Target: ADP-ribosyltransferase from *Streptomyces platensis*, in a sequence that may be one domain of the protein: MPGPYDYKALNNDLRGLTHSDDPEMAQRIARIDEALAKKPLPHDIEVLRGTGYDHWLSEFNIGDPTDLVGKSVQEKGFMPTAVEEATFDHQPAMLHLRAPEGTPAAYVEDVSYFGGTENEIALGRGRNIHFKQVFMDEKGKCHIYGEIS
Starting binder, a minibinder of 63 residues: MTREERIQKVARIFYRAYKRLRRRHNPDELYSDEFDEKANELQEKQQEFIESDNFDDLEEYFD

Structure prediction before any mutation:
Amino acid sequence: MPGPYDYKALNNDLRGLTHSDDPEMAQRIARIDEALAKKPLPHDIEVLRGTGYDHWLSEFNIGDPTDLVGKSVQEKGFMPTAVEEATFDHQPAMLHLRAPEGTPAAYVEDVSYFGGTENEIALGRGRNIHFKQVFMDEKGKCHIYGEIS
Amino acid sequence: MTREERIQKVARIFYRAYKRLRRRHNPDELYSDEFDEKANELQEKQQEFIESDNFDDLEEYFD
């Protein structure tokens, strides 16, 4: 695993935002794939992820995040998520995602670089997200509800 | 009130209504077609208020 569980470089490569010729990158990805496959979720769980959404608006050529409802995307990278909202306060959107039983995942108690105070769940790469509901809150944060498959 | 302020008020009311709708359901019901129908109805009503700029009957969605 890259330490201290910083998935940014791996995910940028998996998403095609960067291009690494480093064979250790591929080995790290394979080790993470193997680790997450060993303990798939034993039941459905709802997880949270702070994110931007401009890239989805561009991908679908839409101007309003409520038009995401009914659409699907594939997250090619690994998906760090949490069970508590405080972890993602500064992002323009909060994803509320149903991860079904059987999803490759691990509780990653050591994901926090500074002491493991967050309950984070890393989901296996390549998950599909189906968008079901979108609401704005009073602070202008976009709440996007969806299902993982 | 400006248009932006009205939109924010509608957003506040409907997101609170959506969260109440979720709390009224068991966890397994949250992913049913029945729940989706109810949630879609809220979203359609929210859009109607925003598009019409008409706030009659908005109070039926208060807490």

ADP-ribosyltransferases move ADP-ribose from NAD+ onto an acceptor. Structures and outcomes here are all computational predictions, resting on how a model judges each interface, and nothing has been measured.

The binder sits against a patch built mostly from target β-strands. At its centre is the stretch from Lys132 to Asp137, which offers a mixed surface: the polar Gln133, the greasy Phe135 and Met136, and charged residues at either end. Around it lie Glu46, Arg98, His143 and Tyr145, with Glu138 in a neighbouring loop.

Two binder helices and the loop between them cover this patch. From helix 1, Ala11 touches Met136 and Arg12 lies against Glu138. Tyr15 and Tyr18 reach into the aromatic and polar centre, and Arg22 pairs with Glu46. In the loop, Tyr31 rests on Arg98. From helix 2, Asp36, Ala39, Leu42 and Gln43 line up along the central strand.

Each candidate below alters the working design, which is replaced only when a candidate is predicted to be better.

## D28S

The mutation swaps an acidic residue for a small, neutral, polar one. Asp28 belongs to the binder's interhelical loop and has no steady contact with the target.

Computed binding stays level, and the working design is kept. Ser28 makes no steady contact either, so the loss of a charge here probably has little at the interface to act on.

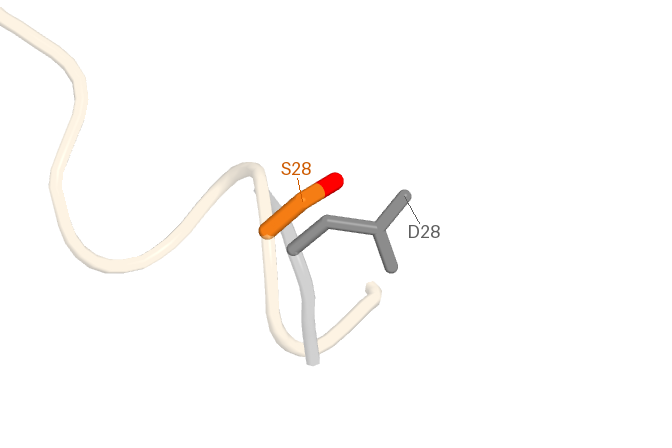
Close-up of D28S, with the old side chain in gray and the new one in orange; no target residue is close enough to be drawn in blue. In every panel, a dashed line is a polar contact in that particular model; the description keeps to bonds found in a majority of the models.

## Y31H

Tyr31, also in the loop, lays its ring against the target's Arg98. The mutation replaces it with histidine, a smaller ring that is still flat and aromatic.

The prediction barely separates this candidate from the working design, which stays as it is. His31 still rests on Arg98. An aromatic ring of either kind can lie against arginine's flat, charged end, which may be why the exchange costs so little.

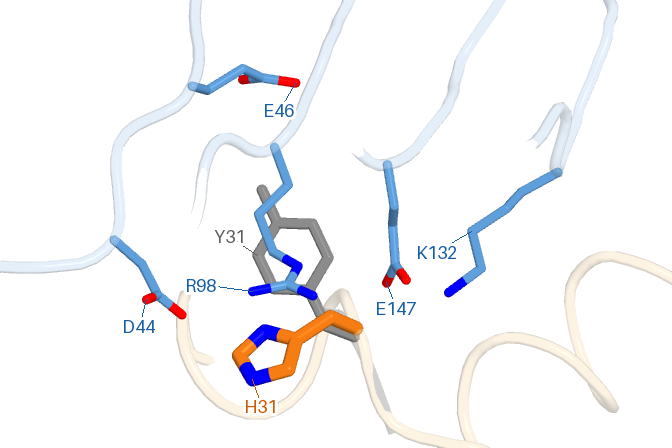
Close-up of Y31H, with the target's Asp44, Glu46, Arg98, Lys132 and Glu147.

## A39P

Ala39 lies in helix 2, where its small side chain sits against the target's Gln133. Here it becomes proline.

The modelled interface deteriorates badly, and the mutation is dropped. The binder adopts a different pose in which Pro39 has no steady contact with the target. Proline fits poorly inside a helix, so a disturbed helix 2 is a likely cause.

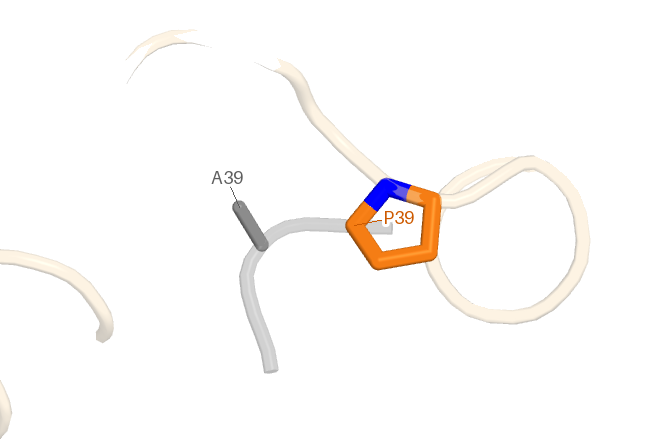
Close-up of A39P, with the old binder laid onto the new pose; no target residue is close enough to be drawn.

## Q43R + Q46T

These mutations fall one helical turn apart on helix 2. The side chain of Gln43 hydrogen-bonds to the backbone of the target's Val134, while Gln46 has only a marginal contact with Phe135. Position 43 gains length and a positive charge, and position 46 gets a shorter side chain.

This candidate comes out behind in the prediction, and the working design remains. Arg43 leans on Val69 and Phe135 and hydrogen-bonds to Gln133, but the bond to Val134 is gone, as is the one between the binder's Tyr18 and Gln133. Thr46 is as marginal as Gln46 was. The new arginine contacts may not make up for the lost hydrogen bonds, though the pair cannot be split into separate effects.

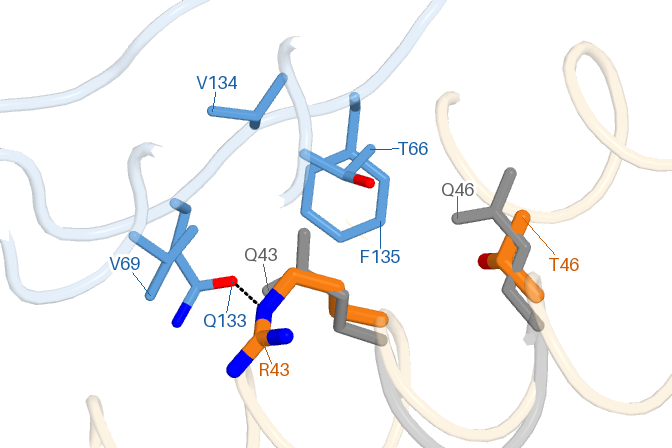
Close-up of Q43R + Q46T, with the target's Thr66, Val69, Gln133, Val134 and Phe135.

## Y18F + A39L

Tyr18, in the middle of helix 1, packs on the target's Gln133, Phe135 and Tyr145 and hydrogen-bonds to Gln133. Y18F removes only its hydroxyl group. A39L puts a bulkier, greasy side chain where Ala39 meets the same Gln133.

The candidate is expected to be a much weaker binder, and neither mutation is kept. The model does not settle on a placement, so there are no new contacts to interpret. Phenylalanine cannot replace the hydrogen bond made through tyrosine's hydroxyl, and leucine may be too large beside Gln133; either or both could contribute.

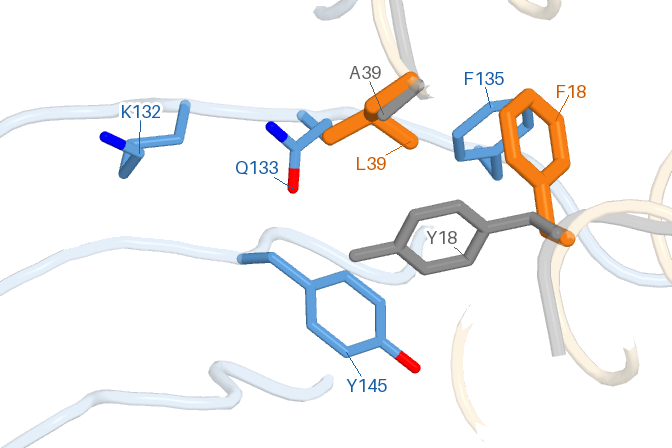
Close-up of Y18F + A39L, laid onto the earlier design's pose, with the target's Lys132, Gln133, Phe135 and Tyr145.

## D36E + A39G

Asp36, near the start of helix 2, forms a salt bridge with the target's Lys132 and a hydrogen bond to Gln133. D36E keeps the negative charge on a longer side chain. A39G strips away the small methyl group that touches Gln133.

Computed binding falls sharply, and the working design stands. The pose changes, leaving both Glu36 and Gly39 without steady target contacts. Glycine makes a helix more flexible, which may contribute, but the effect of the longer acid cannot be judged separately.

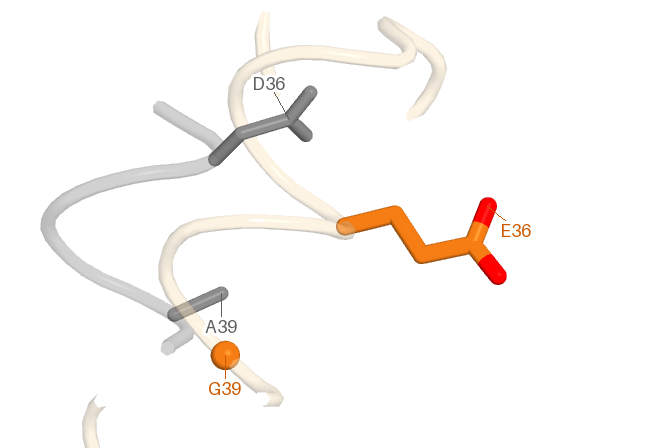
Close-up of D36E + A39G, with the old binder laid onto the new pose; no target residue is close enough to be drawn.

## R22M

Arg22, towards the end of helix 1, forms a salt bridge with the target's Glu46 and packs against Tyr145. Methionine is also long and flexible, but uncharged.

The modelled interface worsens by a wide margin, so Arg22 stays. Met22 has no steady contact, and the binder shifts. Tyr15 and Tyr18 lose their links to Tyr145 and Gln133 respectively, while Arg3 pairs with Asp64, Tyr15 reaches Met136 and Arg16 meets Glu138. These gains do not rescue the prediction. The likeliest reason is that methionine has no charge with which to answer Glu46.

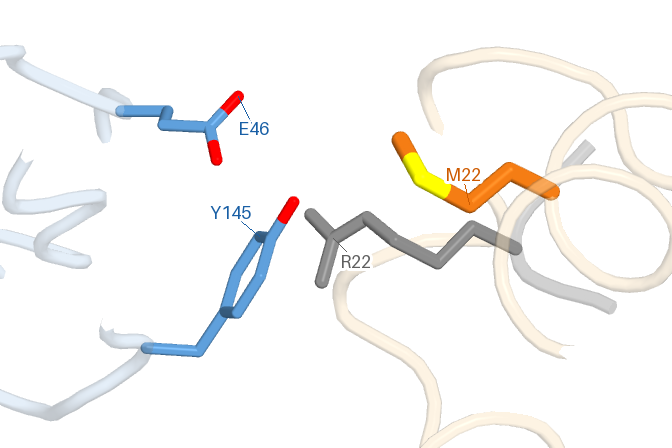
Close-up of R22M, with the target's Glu46 and Tyr145.

## A11P + Y18V

Both mutations are in helix 1. Ala11 touches the target's Met136, and Tyr18 makes the packing and hydrogen-bonding contacts already described. Position 11 becomes proline; position 18 becomes valine, which is small, greasy and has no ring.

The candidate drops far behind in the prediction, and the working design is unchanged. Pro11 still meets Met136, but Val18 keeps only Phe135. Tyr15 also loses its packing and hydrogen bond with Tyr145. Valine is too small and nonpolar to do all that tyrosine did, though proline within the helix may share the blame.

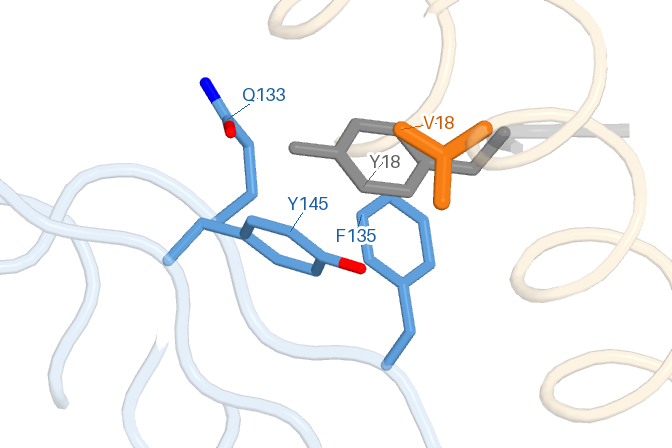
Close-up of Y18V from the A11P + Y18V candidate, with the target's Gln133, Phe135 and Tyr145.

## Y18R

Position 18 now changes alone. Tyrosine, with its ring against Phe135 and Tyr145 and its hydrogen bond to Gln133, gives way to arginine, which is long, polar and positively charged.

Predicted binding suffers a large loss, and Tyr18 is retained. No reliable placement emerges, so the new contacts remain unknown. A plausible reading is that a charged chain is a poor substitute for an aromatic ring between Phe135 and Tyr145.

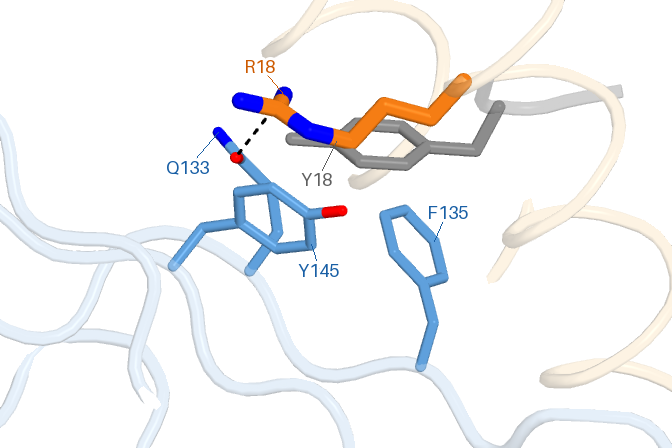
Close-up of Y18R, with the target's Gln133, Phe135 and Tyr145.

## R22F

Here Arg22, the partner of Glu46 and neighbour of Tyr145, becomes phenylalanine. The mutation gives up the charge but supplies a ring that might stack on the target's tyrosine.

The candidate is expected to bind far less well, and the working design keeps its arginine. The model finds no dependable pose to examine. As with methionine, the missing positive charge opposite Glu46 is the simplest explanation.

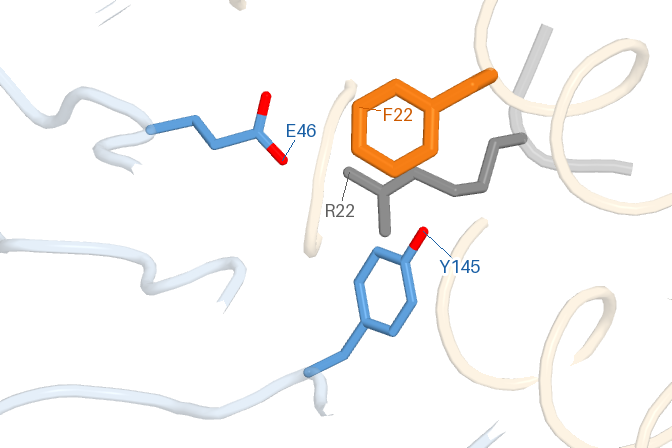
Close-up of R22F, with the target's Glu46 and Tyr145.

## Y31S + A39G

One mutation takes the ring from loop residue 31, which rests on the target's Arg98. The other takes the methyl group from Ala39, which touches Gln133.

Together they bring a steep decline in computed binding, and neither is adopted. The placement is too uncertain to show what Ser31 and Gly39 touch. Serine offers no ring for Arg98 and glycine loosens the helix, but the result does not say which matters more.

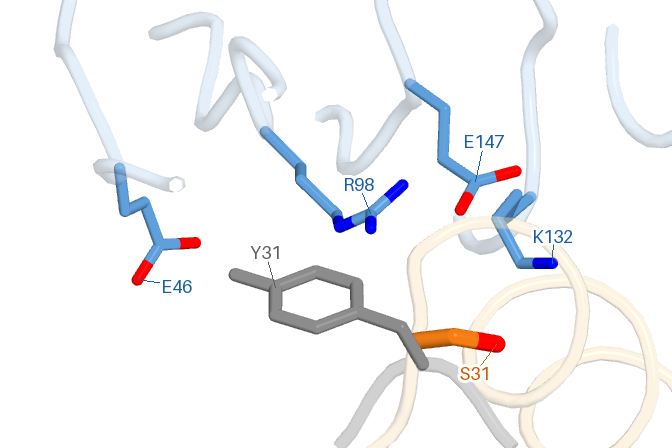
Close-up of Y31S from the Y31S + A39G candidate, laid onto the earlier design's pose, with the target's Glu46, Arg98, Lys132 and Glu147.

## Y15L + Y31G

Tyr15, in helix 1, packs on the target's Phe135, Asp137, His143 and Tyr145, with hydrogen bonds to His143 and Tyr145. Leucine keeps some greasy bulk but has no hydroxyl group. Meanwhile Tyr31, on Arg98, is cut back to glycine.

The modelled interface is much poorer, and the working design carries on. Leu15 still packs on Phe135 and Asp137 but loses His143 and Tyr145. Gly31 has only fleeting contact with Arg98, Lys132 and Glu147. Leucine cannot form the side-chain hydrogen bonds of tyrosine, a probable part of the loss, with the missing ring at 31 perhaps adding to it.

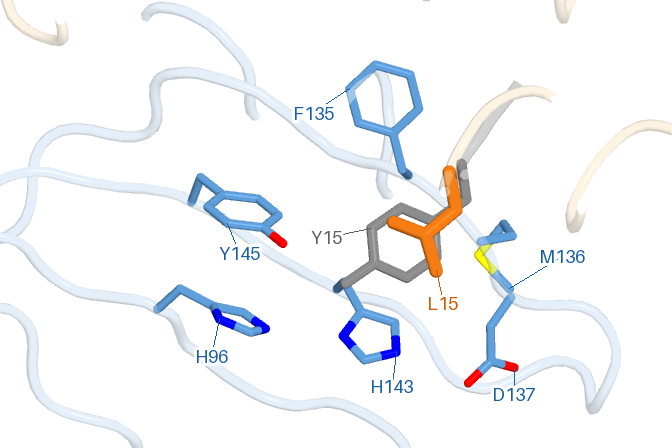
Close-up of Y15L from the Y15L + Y31G candidate, with the target's His96, Phe135, Met136, Asp137, His143 and Tyr145.

## Y18V + Y31D

Valine returns at position 18, in place of the tyrosine that serves Gln133, Phe135 and Tyr145. Alongside it, the Tyr31 ring on Arg98 is exchanged for a short acidic side chain.

This candidate, too, is predicted to be far weaker, and both tyrosines remain. Its pose is not well enough defined to read contacts. Asp31 has a charge that could suit Arg98, yet any such benefit does not offset the combined loss of two aromatic side chains.

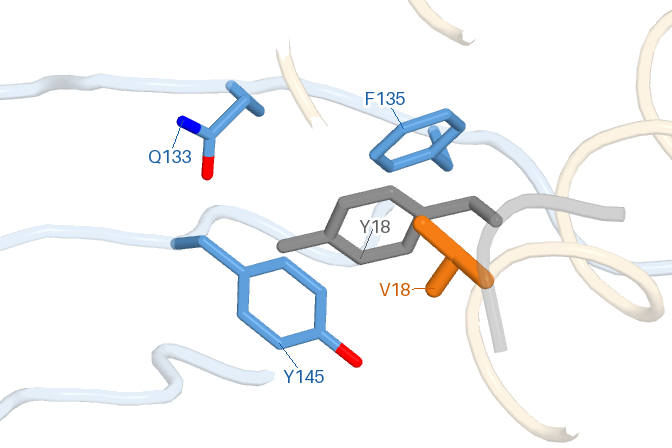
Close-up of Y18V from the Y18V + Y31D candidate, with the target's Gln133, Phe135 and Tyr145.

## R12Y

Arg12, in helix 1, lies against the target's Glu138. The mutation trades its positive charge for an aromatic ring with a hydroxyl group.

The prediction is essentially unmoved, and Arg12 stays in the working design. Tyr12 also packs on Glu138. Both side chains are large enough to cover this acidic residue, which may explain the near tie.

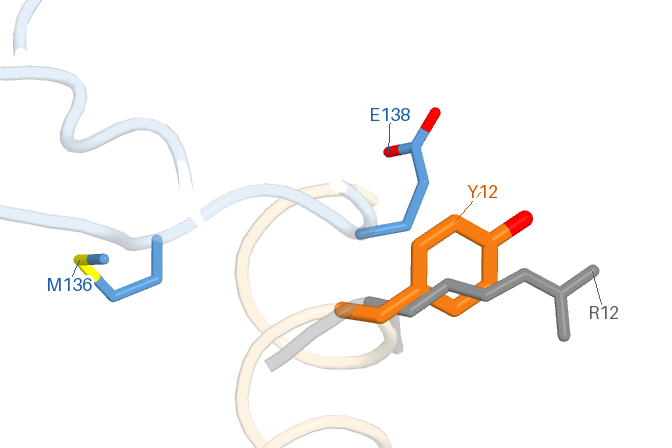
Close-up of R12Y, with the target's Met136 and Glu138.

## A39Q

Ala39 changes alone, from a small side chain against the target's Gln133 to a longer polar one. Glutamine is compatible with a helix and could in principle form hydrogen bonds.

Even so, computed binding goes down heavily, and alanine is kept. The pose is not resolved with confidence. Glutamine's extra size in a close-fitting spot is a reasonable suspect.

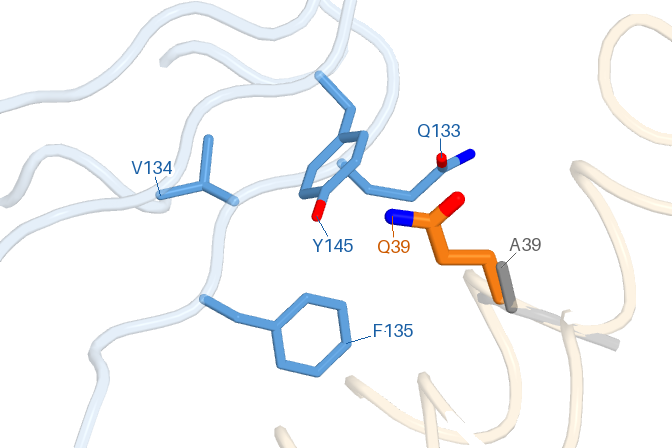
Close-up of A39Q, laid onto the earlier design's pose, with the target's Gln133, Val134, Phe135 and Tyr145.

## F35G + L42Y

Both mutations lie in helix 2. Phe35 only grazes the target's Gln133, whereas Leu42 packs on Phe135. The first loses its whole side chain; the second becomes a larger, more polar aromatic.

The candidate falls a long way behind in the prediction, and the working design is retained. The pose shifts, and neither Gly35 nor Tyr42 has a steady target contact. Tyrosine may be too bulky where leucine fitted, but glycine's flexibility could equally have disturbed the helix.

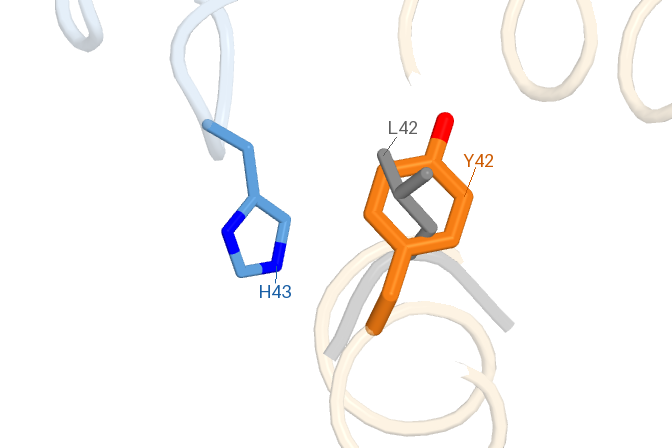
Close-up of L42Y from the F35G + L42Y candidate, with the old binder laid onto the new pose and the target's His43.

## D36N

Asp36 pairs with the target's Lys132 and hydrogen-bonds to Gln133. Asparagine has nearly the same size and shape but no charge, so the salt bridge cannot survive.

This candidate comes out ahead in the prediction, and D36N enters the working design. Asn36 keeps the hydrogen bond to Gln133. Elsewhere, Arg12 forms a salt bridge with Glu138, the backbone of Pro27 hydrogen-bonds to Arg98, and Tyr31 also packs on Gln133. The similar size of asparagine probably helps preserve the local fit, but the contacts do not show why losing the charge should bring these distant gains.

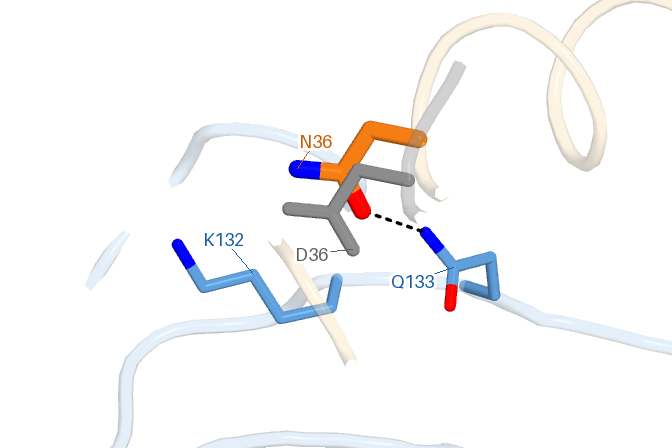
Close-up of D36N, with the target's Lys132 and Gln133.

## P27I + F49Y

In the updated working design, Pro27 sits in the loop, its backbone hydrogen-bonded to the target's Arg98. Isoleucine offers a larger, greasy side chain. Phe49, in helix 2, has no steady target contact, and its mutation adds a hydroxyl group.

The modelled interface improves again, and both mutations are carried forward. Ile27 keeps the backbone bond and packs on Asp44, Ile45 and Arg98, while Tyr31 gains contact with Gly146. Tyr49 still has no steady contact. The added greasy surface beside Ile45 is a likely contributor, although F49Y cannot be excluded as a source of some of the gain.

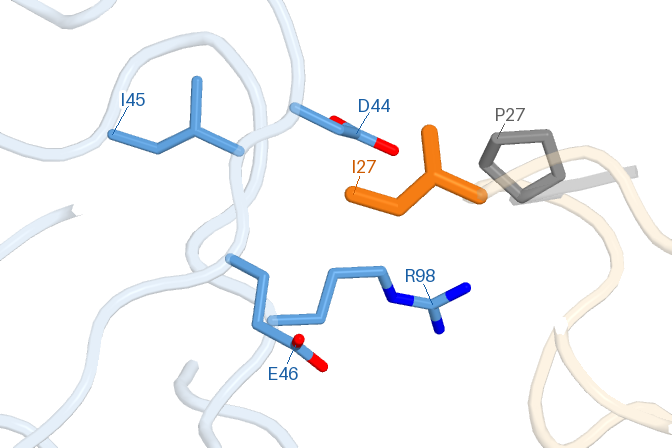
Close-up of P27I from the P27I + F49Y candidate, with the target's Asp44, Ile45, Glu46 and Arg98.

## F62E

Phe62 is next to the last residue of the binder, in a loop with no steady target contact. The mutation replaces a large greasy ring with an acidic side chain.

Computed binding is practically unchanged, and Phe62 stays. Glu62 does not make steady contact with the target either, so even this marked change in chemistry appears to be out of the interface's reach.

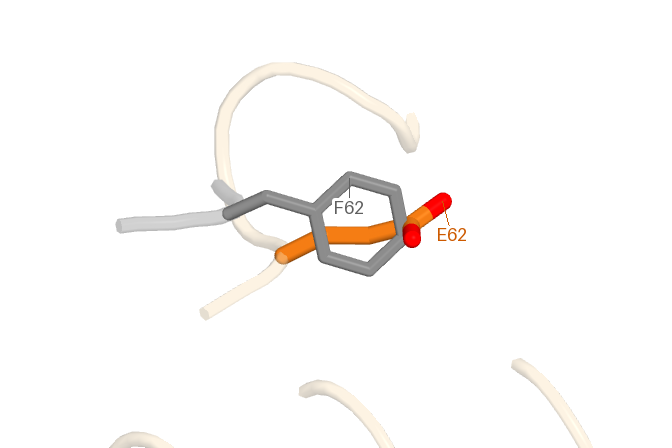
Close-up of F62E; no target residue is close enough to be drawn.

## The resulting design

The best design overall carries D36N, P27I and F49Y: MTREERIQKVARIFYRAYKRLRRRHNIDELYSDEFNEKANELQEKQQEYIESDNFDDLEEYFD

It is predicted to be a far stronger binder than the starting design, with a confidently modelled interface. Tyr15, Tyr18 and Arg22 keep their original roles. Tyr31 now spreads across Arg98, Lys132, Gln133, Gly146 and Glu147, and the side chain of Gln46 hydrogen-bonds to the backbone of Met136.

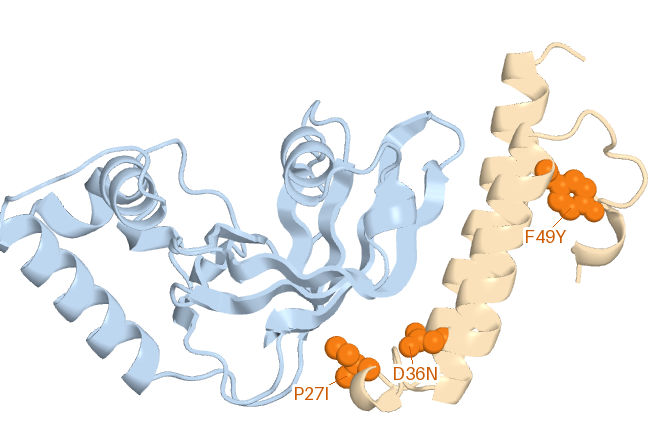
The whole final complex, with the target in pale blue, the binder in pale orange, and the side chains that differ from the start (Ile27, Asn36 and Tyr49) as orange spheres.

## What this target wants from a binder

The predictions favor a helix 1 that presents tyrosine at position 18, where a ring meets Phe135 and Tyr145 and a polar group reaches Gln133. Arginine alone is much worse there, and phenylalanine and valine fare badly in combinations. Tyrosine at 15 looks similarly useful beside His143 and Tyr145, but its only replacement came with a change at 31. Position 22 gives a clearer lesson: it needs a positive charge opposite Glu46, and neither methionine nor phenylalanine suffices.

On helix 2, position 39 favors alanine. Proline and glutamine each fail alone, and leucine and glycine appear only in failing combinations, so both added bulk and helix-disrupting residues are best avoided. At 36, asparagine is favored over aspartate; glutamate remains unresolved because it was paired with A39G. Leucine at 42 and glutamine at 43 are sensible to keep, though their replacements were never isolated.

In the loop, an aromatic at 31 suits Arg98, and histidine does about as well as tyrosine. A greasy residue at 27 is promising near Ile45, with the caveat that it arrived with F49Y. Position 12 tolerates arginine or tyrosine against Glu138. Changes at 28 and 62, away from the target, make little predicted difference, so effort is better spent where side chains meet the central strand and its neighbours.